The target, a PadR family transcriptional regulator from Eubacteriales: MADSEQRFAQQLKKGVLEMLVLRLLADAPSHGYQLIVRLRESSGGMLELKEGTLYPILYRLEEEGCIASAWNRPDKQLSSGKVPRRVYSVTETGRTVLEQETAAWHRFVDCVEQYVGRDPQ

The starting design, a 63-residue minibinder: SMSDEELIKEFQEGFDDPMDALFFLIEKRKEGGISEELFEKIKNKLMKKVKNDKEFFEFFEKQ

Structure prediction before any mutation:
């Protein structure tokens, strides 16, 4: 029972993580570690990004033009005192994609709820 | 102007996130600022800090 529930939840996560990363970046630019913390805390621990999952998502989103990245230090010099962090931000294309994905998600949820929605009791 | 040992220390201790250190290391190699031998040494040390991220590194280098 617990194993099948875990497996089901994992499949649900696969379907939405890219959209949620894009949503988080639309709310505020972030570096990768910050995204992991933000998602875990905002989901009450239900959703968790690992580096092995997060960074391929970020790479693909940047390749598609949905996000951009920059170092928080323009000179890129080590030992300058500030910790270098790669900061990601959403682009205008990314905002359009997020709107389309959000609308599609709501339509999908509405459809699924017709079959498995909670009883009014 | 940094020695090999100073560079190793900066990559190991100068980043909060080992993935940022790996991105920075890859960019530094592309700029010609680090030998291939030193690149591999630092990469191996950073990969030990990032459990199960061989997939990320392979994915990134192939793109």
């Amino acid at each position: 029972m617990a194993d099948s529930e875990q497996r089901f939840a994992q499949q649900l996560k696969k379907g939405v993580l890219e959209m949620l990363v894009l949503r988080l970046l639309a709310d505020a630019p972030s570096h990768g570690y910050q995204l992991i913390v933000r998602l875990r805390e905002s989901s009450g621990g239900m959703l968790e990004l690992k580096e092995g999952t997060l960074y391929p998502i970020l790479y693909r989103l940047e390749e598609e033009g949905c996000i951009a990245s920059a170092w928080n230090r323009p000179d890129k010099q080590l030992s300058s005192g500030k910790v270098p962090r790669r900061v990601y931000s959403v682009t205008e294309t990314g905002r359009t994609v997020l709107e389309q994905e959000t609308a599609a998600w709501h339509r999908f949820v509405d459809c699924v709820e017709q079959y498995v929605g909670r009883d009014p009791q | 102007s940094m020695s090999d040992e100073e560079l190793i220390k900066e990559f190991q201790e100068g980043f909060d996130d080992p993935m940022d250190a790996l991105f920075f290391l890859i960019e530094k190699r592309k700029e010609g600022g680090i030998s291939e031998e030193l690149f591999e040494k630092i990469k191996n040390k950073l990969m030990k800090k990032v459990k199960n991220d061989k997939e990320f590194f392979e994915f990134f280098e192939k793109q």

The site had three parts. The target's strand residues Trp71 and Arg86 faced the binder's second helix. A helical stretch of the target, including Glu51, Gly52, Tyr55, Pro56 and Tyr59, met mainly the binder's fourth helix. A target loop carrying Leu78, Val83, Pro84 and Arg85 lay against the binder's first helix and the loop after it. Every structure here came from a model, and every binding effect was computed rather than measured.

Each design made swaps in the baseline, meaning the best binder so far.

The first design paired D16N with E31T. The binder's loop residue Asp16 had touched the target's Val83 and formed a salt bridge with Arg85, while Glu31 only grazed the target's Lys76. The pair was predicted to be deleterious. No reliable binding pose emerged, possibly because asparagine lacks the charge for that bridge.

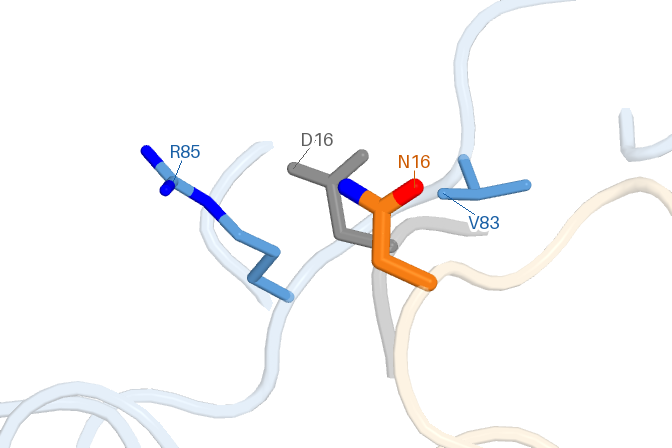
D16N beside the target's Val83 and Arg85, with the old side chain in gray, the new one in orange and target residues in blue. Dashes in these pictures mark polar contacts in a single prediction; the text follows the consensus of the predictions, so the two can differ.

Next came F15N and F23V. Phe15, in a binder loop, had rested on the target's Leu78 and Pro84, and Phe23, in helix 2, on its Tyr55, Trp71 and Arg86. The predicted effect was neutral, so the baseline stayed. Asn15 made little contact and Val23 missed Trp71, but the binder shifted and found new hydrogen bonds, which may have compensated.

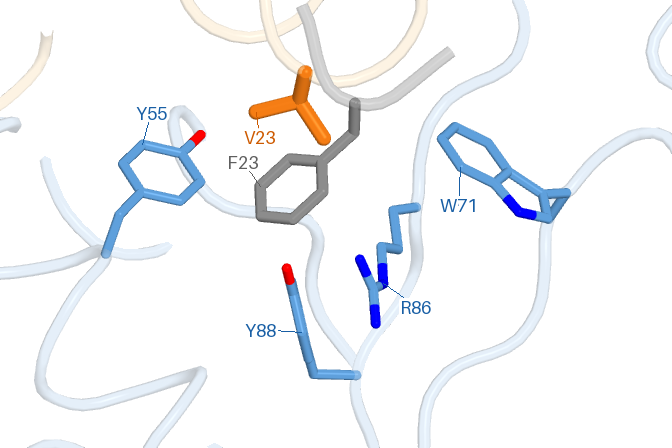
F23V with the target's Tyr55, Trp71 and Arg86.

E10L, D20V and F24Y changed three binder residues that had leaned on the target's Leu78 (Glu10), Trp71 (Asp20), or both plus Lys76 (Phe24). This design scored below the baseline and could not be placed with confidence. Removing two acids facing a basic region may have hurt, though no swap was isolated.

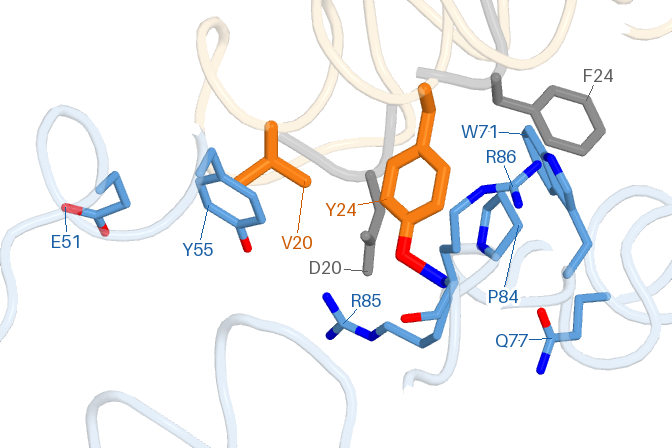
F24Y and D20V near the target's Tyr55, Trp71, Pro84 and Arg86.

Another design combined F24N, E27R and F60L. Alongside Phe24, the binder's Glu27 had hydrogen-bonded to the target's Trp71 and paired with its Lys76 and Arg86; Phe60 had no lasting contact. The combination was computed to be unfavorable. It gave no dependable pose, plausibly because arginine put a positive charge beside two others.

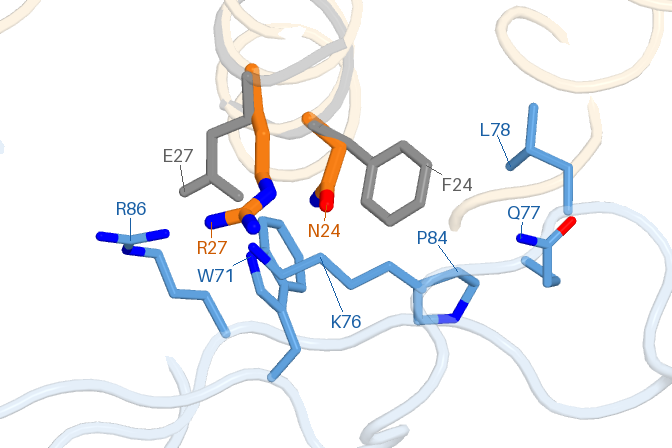
E27R and F24N laid onto the earlier design's pose, with the target's Trp71, Lys76 and Arg86.

M19A and F59I trimmed the binder's Met19, which had touched the target's Glu51 and Tyr55, and Phe59 in helix 4, which had covered the target's Pro56 and Tyr59. The design scored about level with the baseline and was not kept. Ala19 still reached Tyr55, while Ile59 held both old partners and added Tyr55, so enough hydrophobic packing apparently survived.

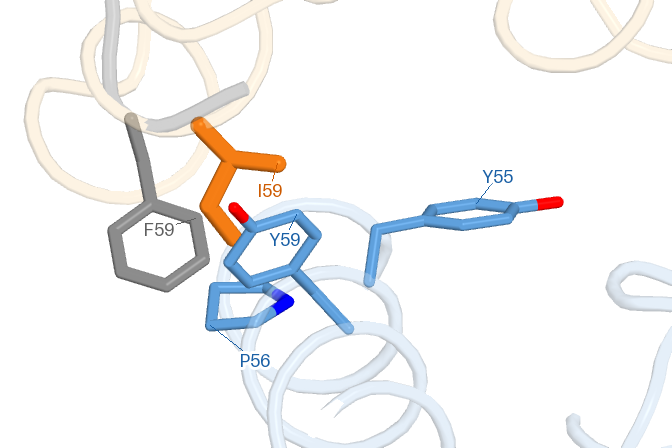
F59I against the target's Tyr55, Pro56 and Tyr59.

F24S and E27D shortened two helix 2 side chains that had both contacted the target's Trp71 and Lys76. The modelled interaction got weaker, and the pose became uncertain. Small, polar serine may have left the tryptophan poorly covered.

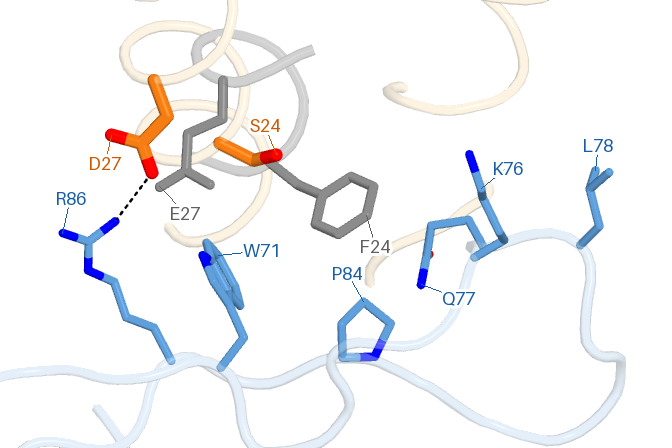
E27D and F24S by the target's Trp71, Lys76, Leu78 and Arg86.

F24V alone replaced the binder ring lying on the target's Trp71, Lys76 and Leu78. It was predicted to be deleterious, with no trustworthy pose to inspect. Valine branches close to the backbone and suits helices poorly, so its shape may have mattered as much as the missing ring.

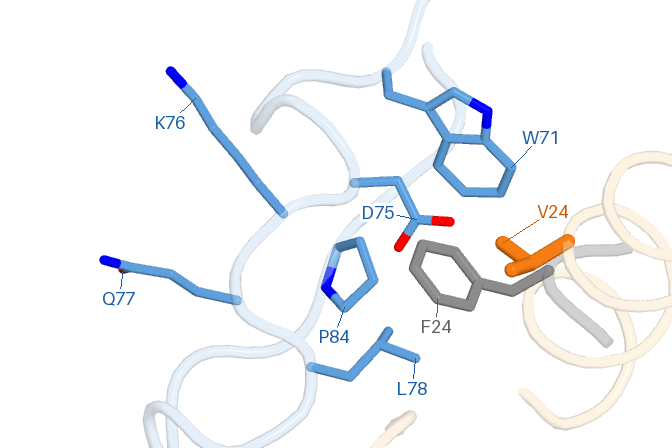
F24V among the target's Trp71, Lys76 and Leu78.

D17E, E27D and F56L arrived together. The binder's Asp17 had hydrogen-bonded to the target's Tyr55, Phe56 had packed against that same ring, and Glu27 had engaged the target's Trp71, Lys76 and Arg86. Predicted to bind more tightly, this design became the baseline. Asp27 kept the Trp71 hydrogen bond and the Arg86 salt bridge, while Leu56 spread across the target's Glu51, Gly52 and Tyr55. A closer fit of helix 4 may have outweighed placing Glu17 near the like-charged Glu51.

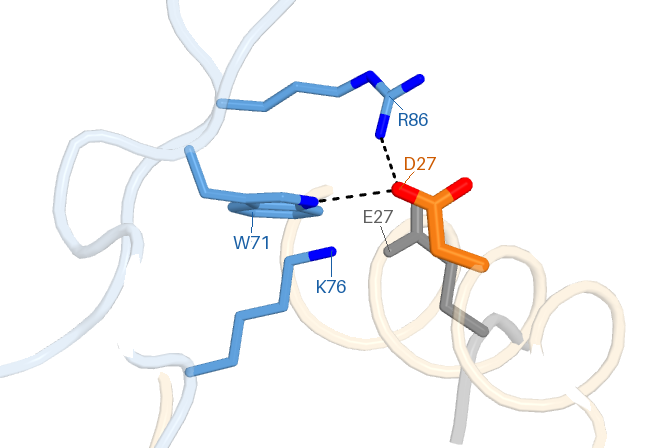
E27D with the target's Trp71, Lys76 and Arg86.

D20E and F23M followed. The binder's Asp20 had touched the target's Trp71 and hydrogen-bonded to its Arg86 backbone, and Phe23 had sat among the target's Tyr55, Trp71 and Arg86. The result scored below the baseline. Glu20 merely brushed the surface and Met23 lost Tyr55, suggesting that these long, flexible side chains fitted less snugly.

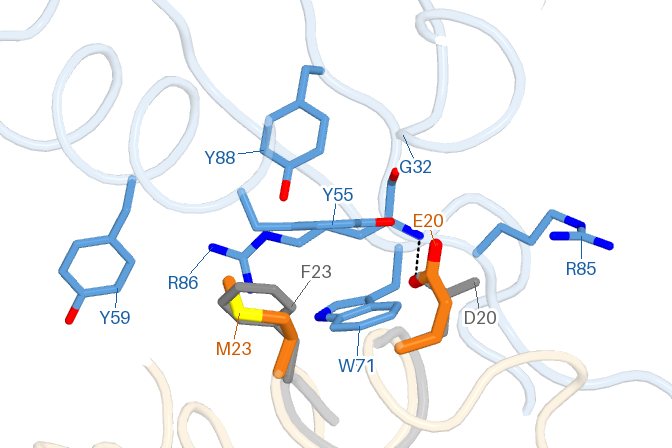
F23M and D20E near the target's Tyr55, Trp71, Arg85 and Arg86.

D20A, F24Y and E55K altered the binder's Asp20 and Phe24, both on the target's Trp71, and its Glu55, on the target's Gly52. Binding was predicted to be weaker. All three new residues kept those partners, but Tyr24 no longer met the target's Lys76 or Leu78. Hydrogen bonds to the target backbone at Arg86 and Gly52 also vanished, a likely cost.

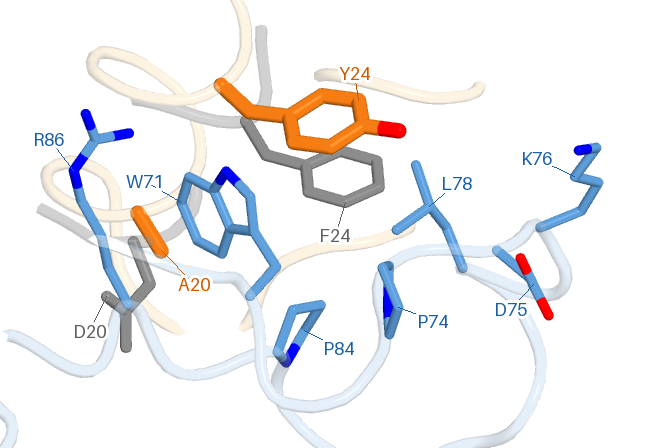
F24Y and D20A with the target's Trp71, Lys76, Leu78 and Arg86.

F23L changed only the binder ring nestled among the target's Tyr55, Trp71 and Arg86. The swap was computed to be favorable and was carried forward. Leu23 retained all three partners, and the binder's Asp20 gained contact with the target's Arg85. The smaller leucine probably filled the same space while letting the helix settle closer.

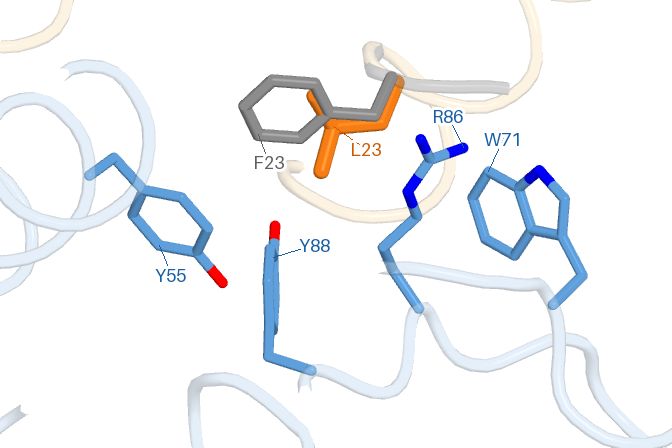
F23L among the target's Tyr55, Trp71 and Arg86.

Then came L23I, F24Y and K41E. Next to the newly installed Leu23, Phe24 had been touching the target's Trp71, Leu78 and Pro84, while Lys41 in binder helix 3 had no regular partner. The modelled interaction weakened. Tyr24 gained a hydrogen bond to the target's Lys76 backbone, but Ile23 lost the target's Arg86, hinting that the position of the branch mattered.

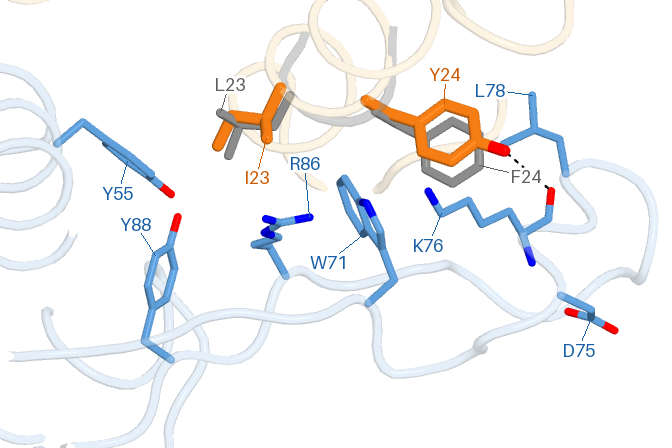
F24Y and L23I beside the target's Tyr55, Trp71, Lys76 and Arg86.

F24N, now on its own, took the binder's ring away from the target's Trp71, Leu78 and Pro84. It was predicted to be neutral and was not adopted. Asn24 touched only Trp71, and three other binder residues let go of Leu78, so that loop contact seemed dispensable in this baseline.

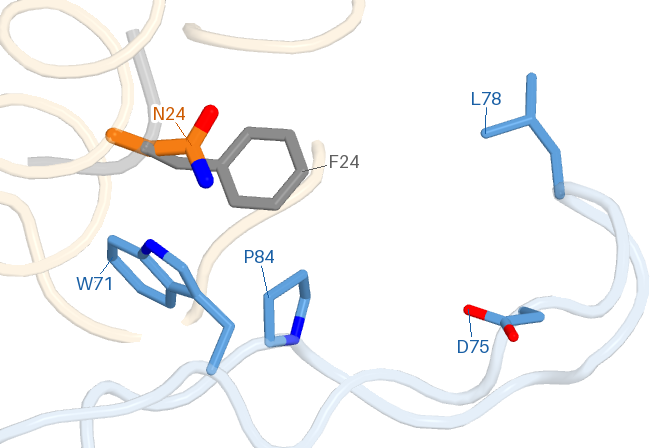
F24N with the target's Trp71, Leu78 and Pro84.

M2L, F24Y and E55D revisited that ring, along with the binder's Met2, which had skimmed the target's Leu78 and Ser79, and Glu55, which had rested on the target's Gly52. This design scored above the baseline and replaced it. Leu2 made no steady contact, Tyr24 lay on the target's Trp71, and Asp55 stayed on Gly52. The contacts do not explain the gain, and Tyr24 had also appeared in three unfavorable designs.

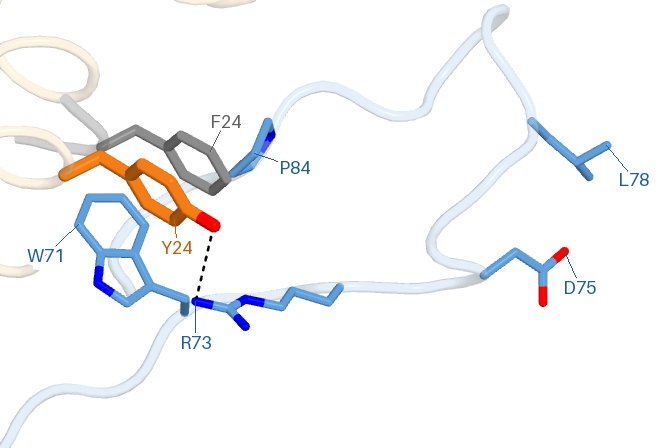
F24Y near the target's Trp71, Arg73, Leu78 and Pro84.

D16M, M19H and F59V spanned the interface. The binder's Asp16 had paired with the target's Arg85, Met19 had touched the target's Glu51 and Tyr55, and Phe59 its Tyr55, Pro56 and Tyr59. The set was predicted to be strongly deleterious. Although His19 added a hydrogen bond to Tyr55, Met16 gave up the salt bridge and Val59 fell short of Tyr55. Either loss could have contributed.

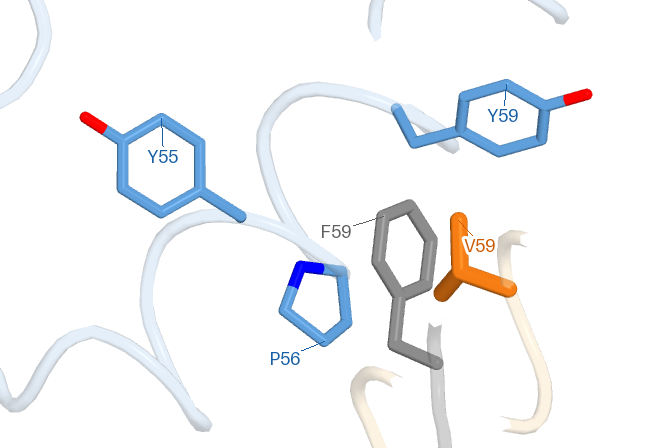
F59V facing the target's Tyr55, Pro56 and Tyr59.

At the binder's C-terminal end, F60M and Q63F replaced Phe60, which had no consistent target contact, and Gln63, which just reached the target's Tyr59. The modelled interaction got stronger, and both swaps were kept. Phe63 packed against Tyr59, Met60 stayed out of the interface, and the binder's Asp20 regained its hydrogen bond to the target's Arg86 backbone. Contact between the two rings is a plausible cause, though neither swap was tested alone.

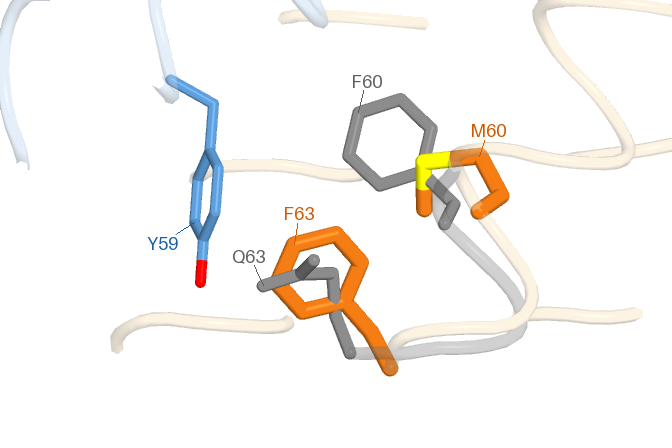
Q63F and F60M with the target's Tyr59.

E10L and G33L changed the binder's Glu10, which had leaned on the target's Leu78, and Gly33, a loop residue away from the interface. This design was predicted to bind more weakly. Neither leucine found a steady partner, and the binder lost both Asp20's backbone hydrogen bond and Leu23's contact with the target's Tyr55, perhaps through a change in seating.

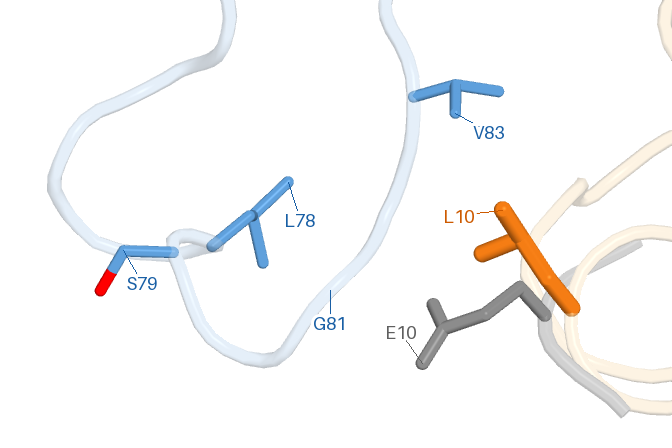
E10L beside the target's Leu78, Ser79, Gly81 and Val83.

F15Y, M19P and L56Q replaced three hydrophobic binder residues. Phe15 had lain against the target's Leu78 and Pro84, Met19 against its Tyr55, and Leu56 over its Glu51 and Gly52. The design scored far below the baseline, and its placement was too uncertain to read contacts from. Proline may have distorted the start of helix 2, and polar glutamine may have been a poor stand-in for leucine, but the three effects could not be separated.

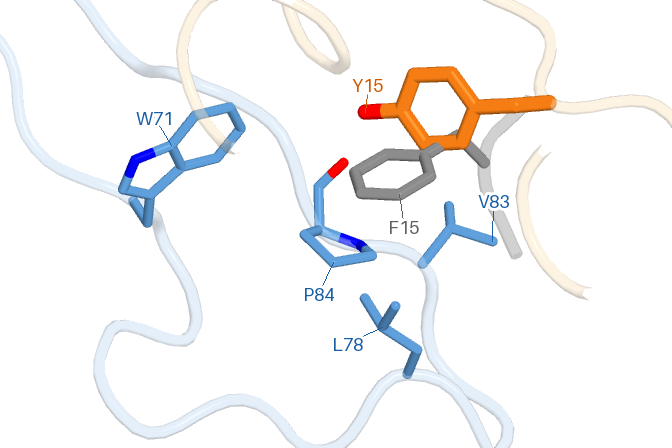
F15Y laid onto the earlier design's pose, with the target's Trp71, Leu78, Val83 and Pro84.

G33L was also made singly, at the binder loop glycine that had no lasting target contact. Its computed effect was neutral, leaving the baseline in place. Leu33 remained off the target, and the binder's Asp20 again lost its hydrogen bond to the target's Arg86 backbone. That points to E10L, rather than the loss of this bond, as the likelier liability in the earlier pairing of E10L and G33L.

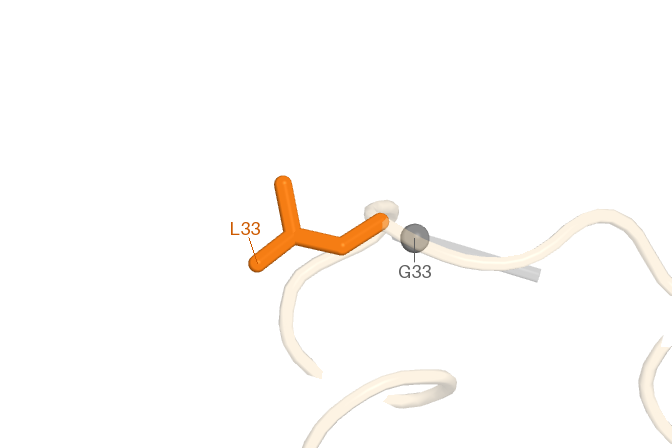
G33L, with no target residue close enough to be drawn.

The best design overall was the one that added F60M and Q63F: SLSDEELIKEFQEGFDEPMDALLYLIDKRKEGGISEELFEKIKNKLMKKVKNDKDLFEFMEKF

It also carried M2L, D17E, F23L, F24Y, E27D, E55D and F56L. It scored far above the start, and its interface was predicted with confidence.

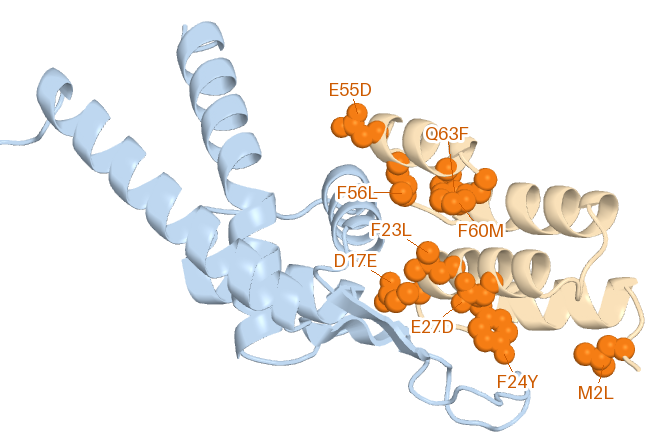
The whole final complex, with the target in pale blue, the binder in pale orange and side chains that differ from the start as orange spheres.

For this target, the predictions favor a binder that packs around the target's Tyr55 and Trp71 and offers short acids to the nearby arginines. Leucine at binder position 23 has the cleanest support, since it helped as a lone swap. Around it, the favored arrangement has Asp16 pairing with the target's Arg85, Asp20 lying on its Trp71, and Asp27 linking its Trp71 and Arg86. Binder position 24 should also reach Trp71, which phenylalanine, tyrosine and asparagine each did in a suitable setting.

Along the target's helix, the predictions favor hydrophobic side chains: binder Leu56 over the target's Glu51 and Gly52, Phe59 or possibly isoleucine across its Tyr55, Pro56 and Tyr59, and Phe63 against its Tyr59. They disfavor valine at binder position 24. More tentatively, because those swaps came in groups, they argue against removing the acids at 10, 16 or 20, lengthening Asp20, or putting proline at 19, a positive charge at 27 or glutamine at 56.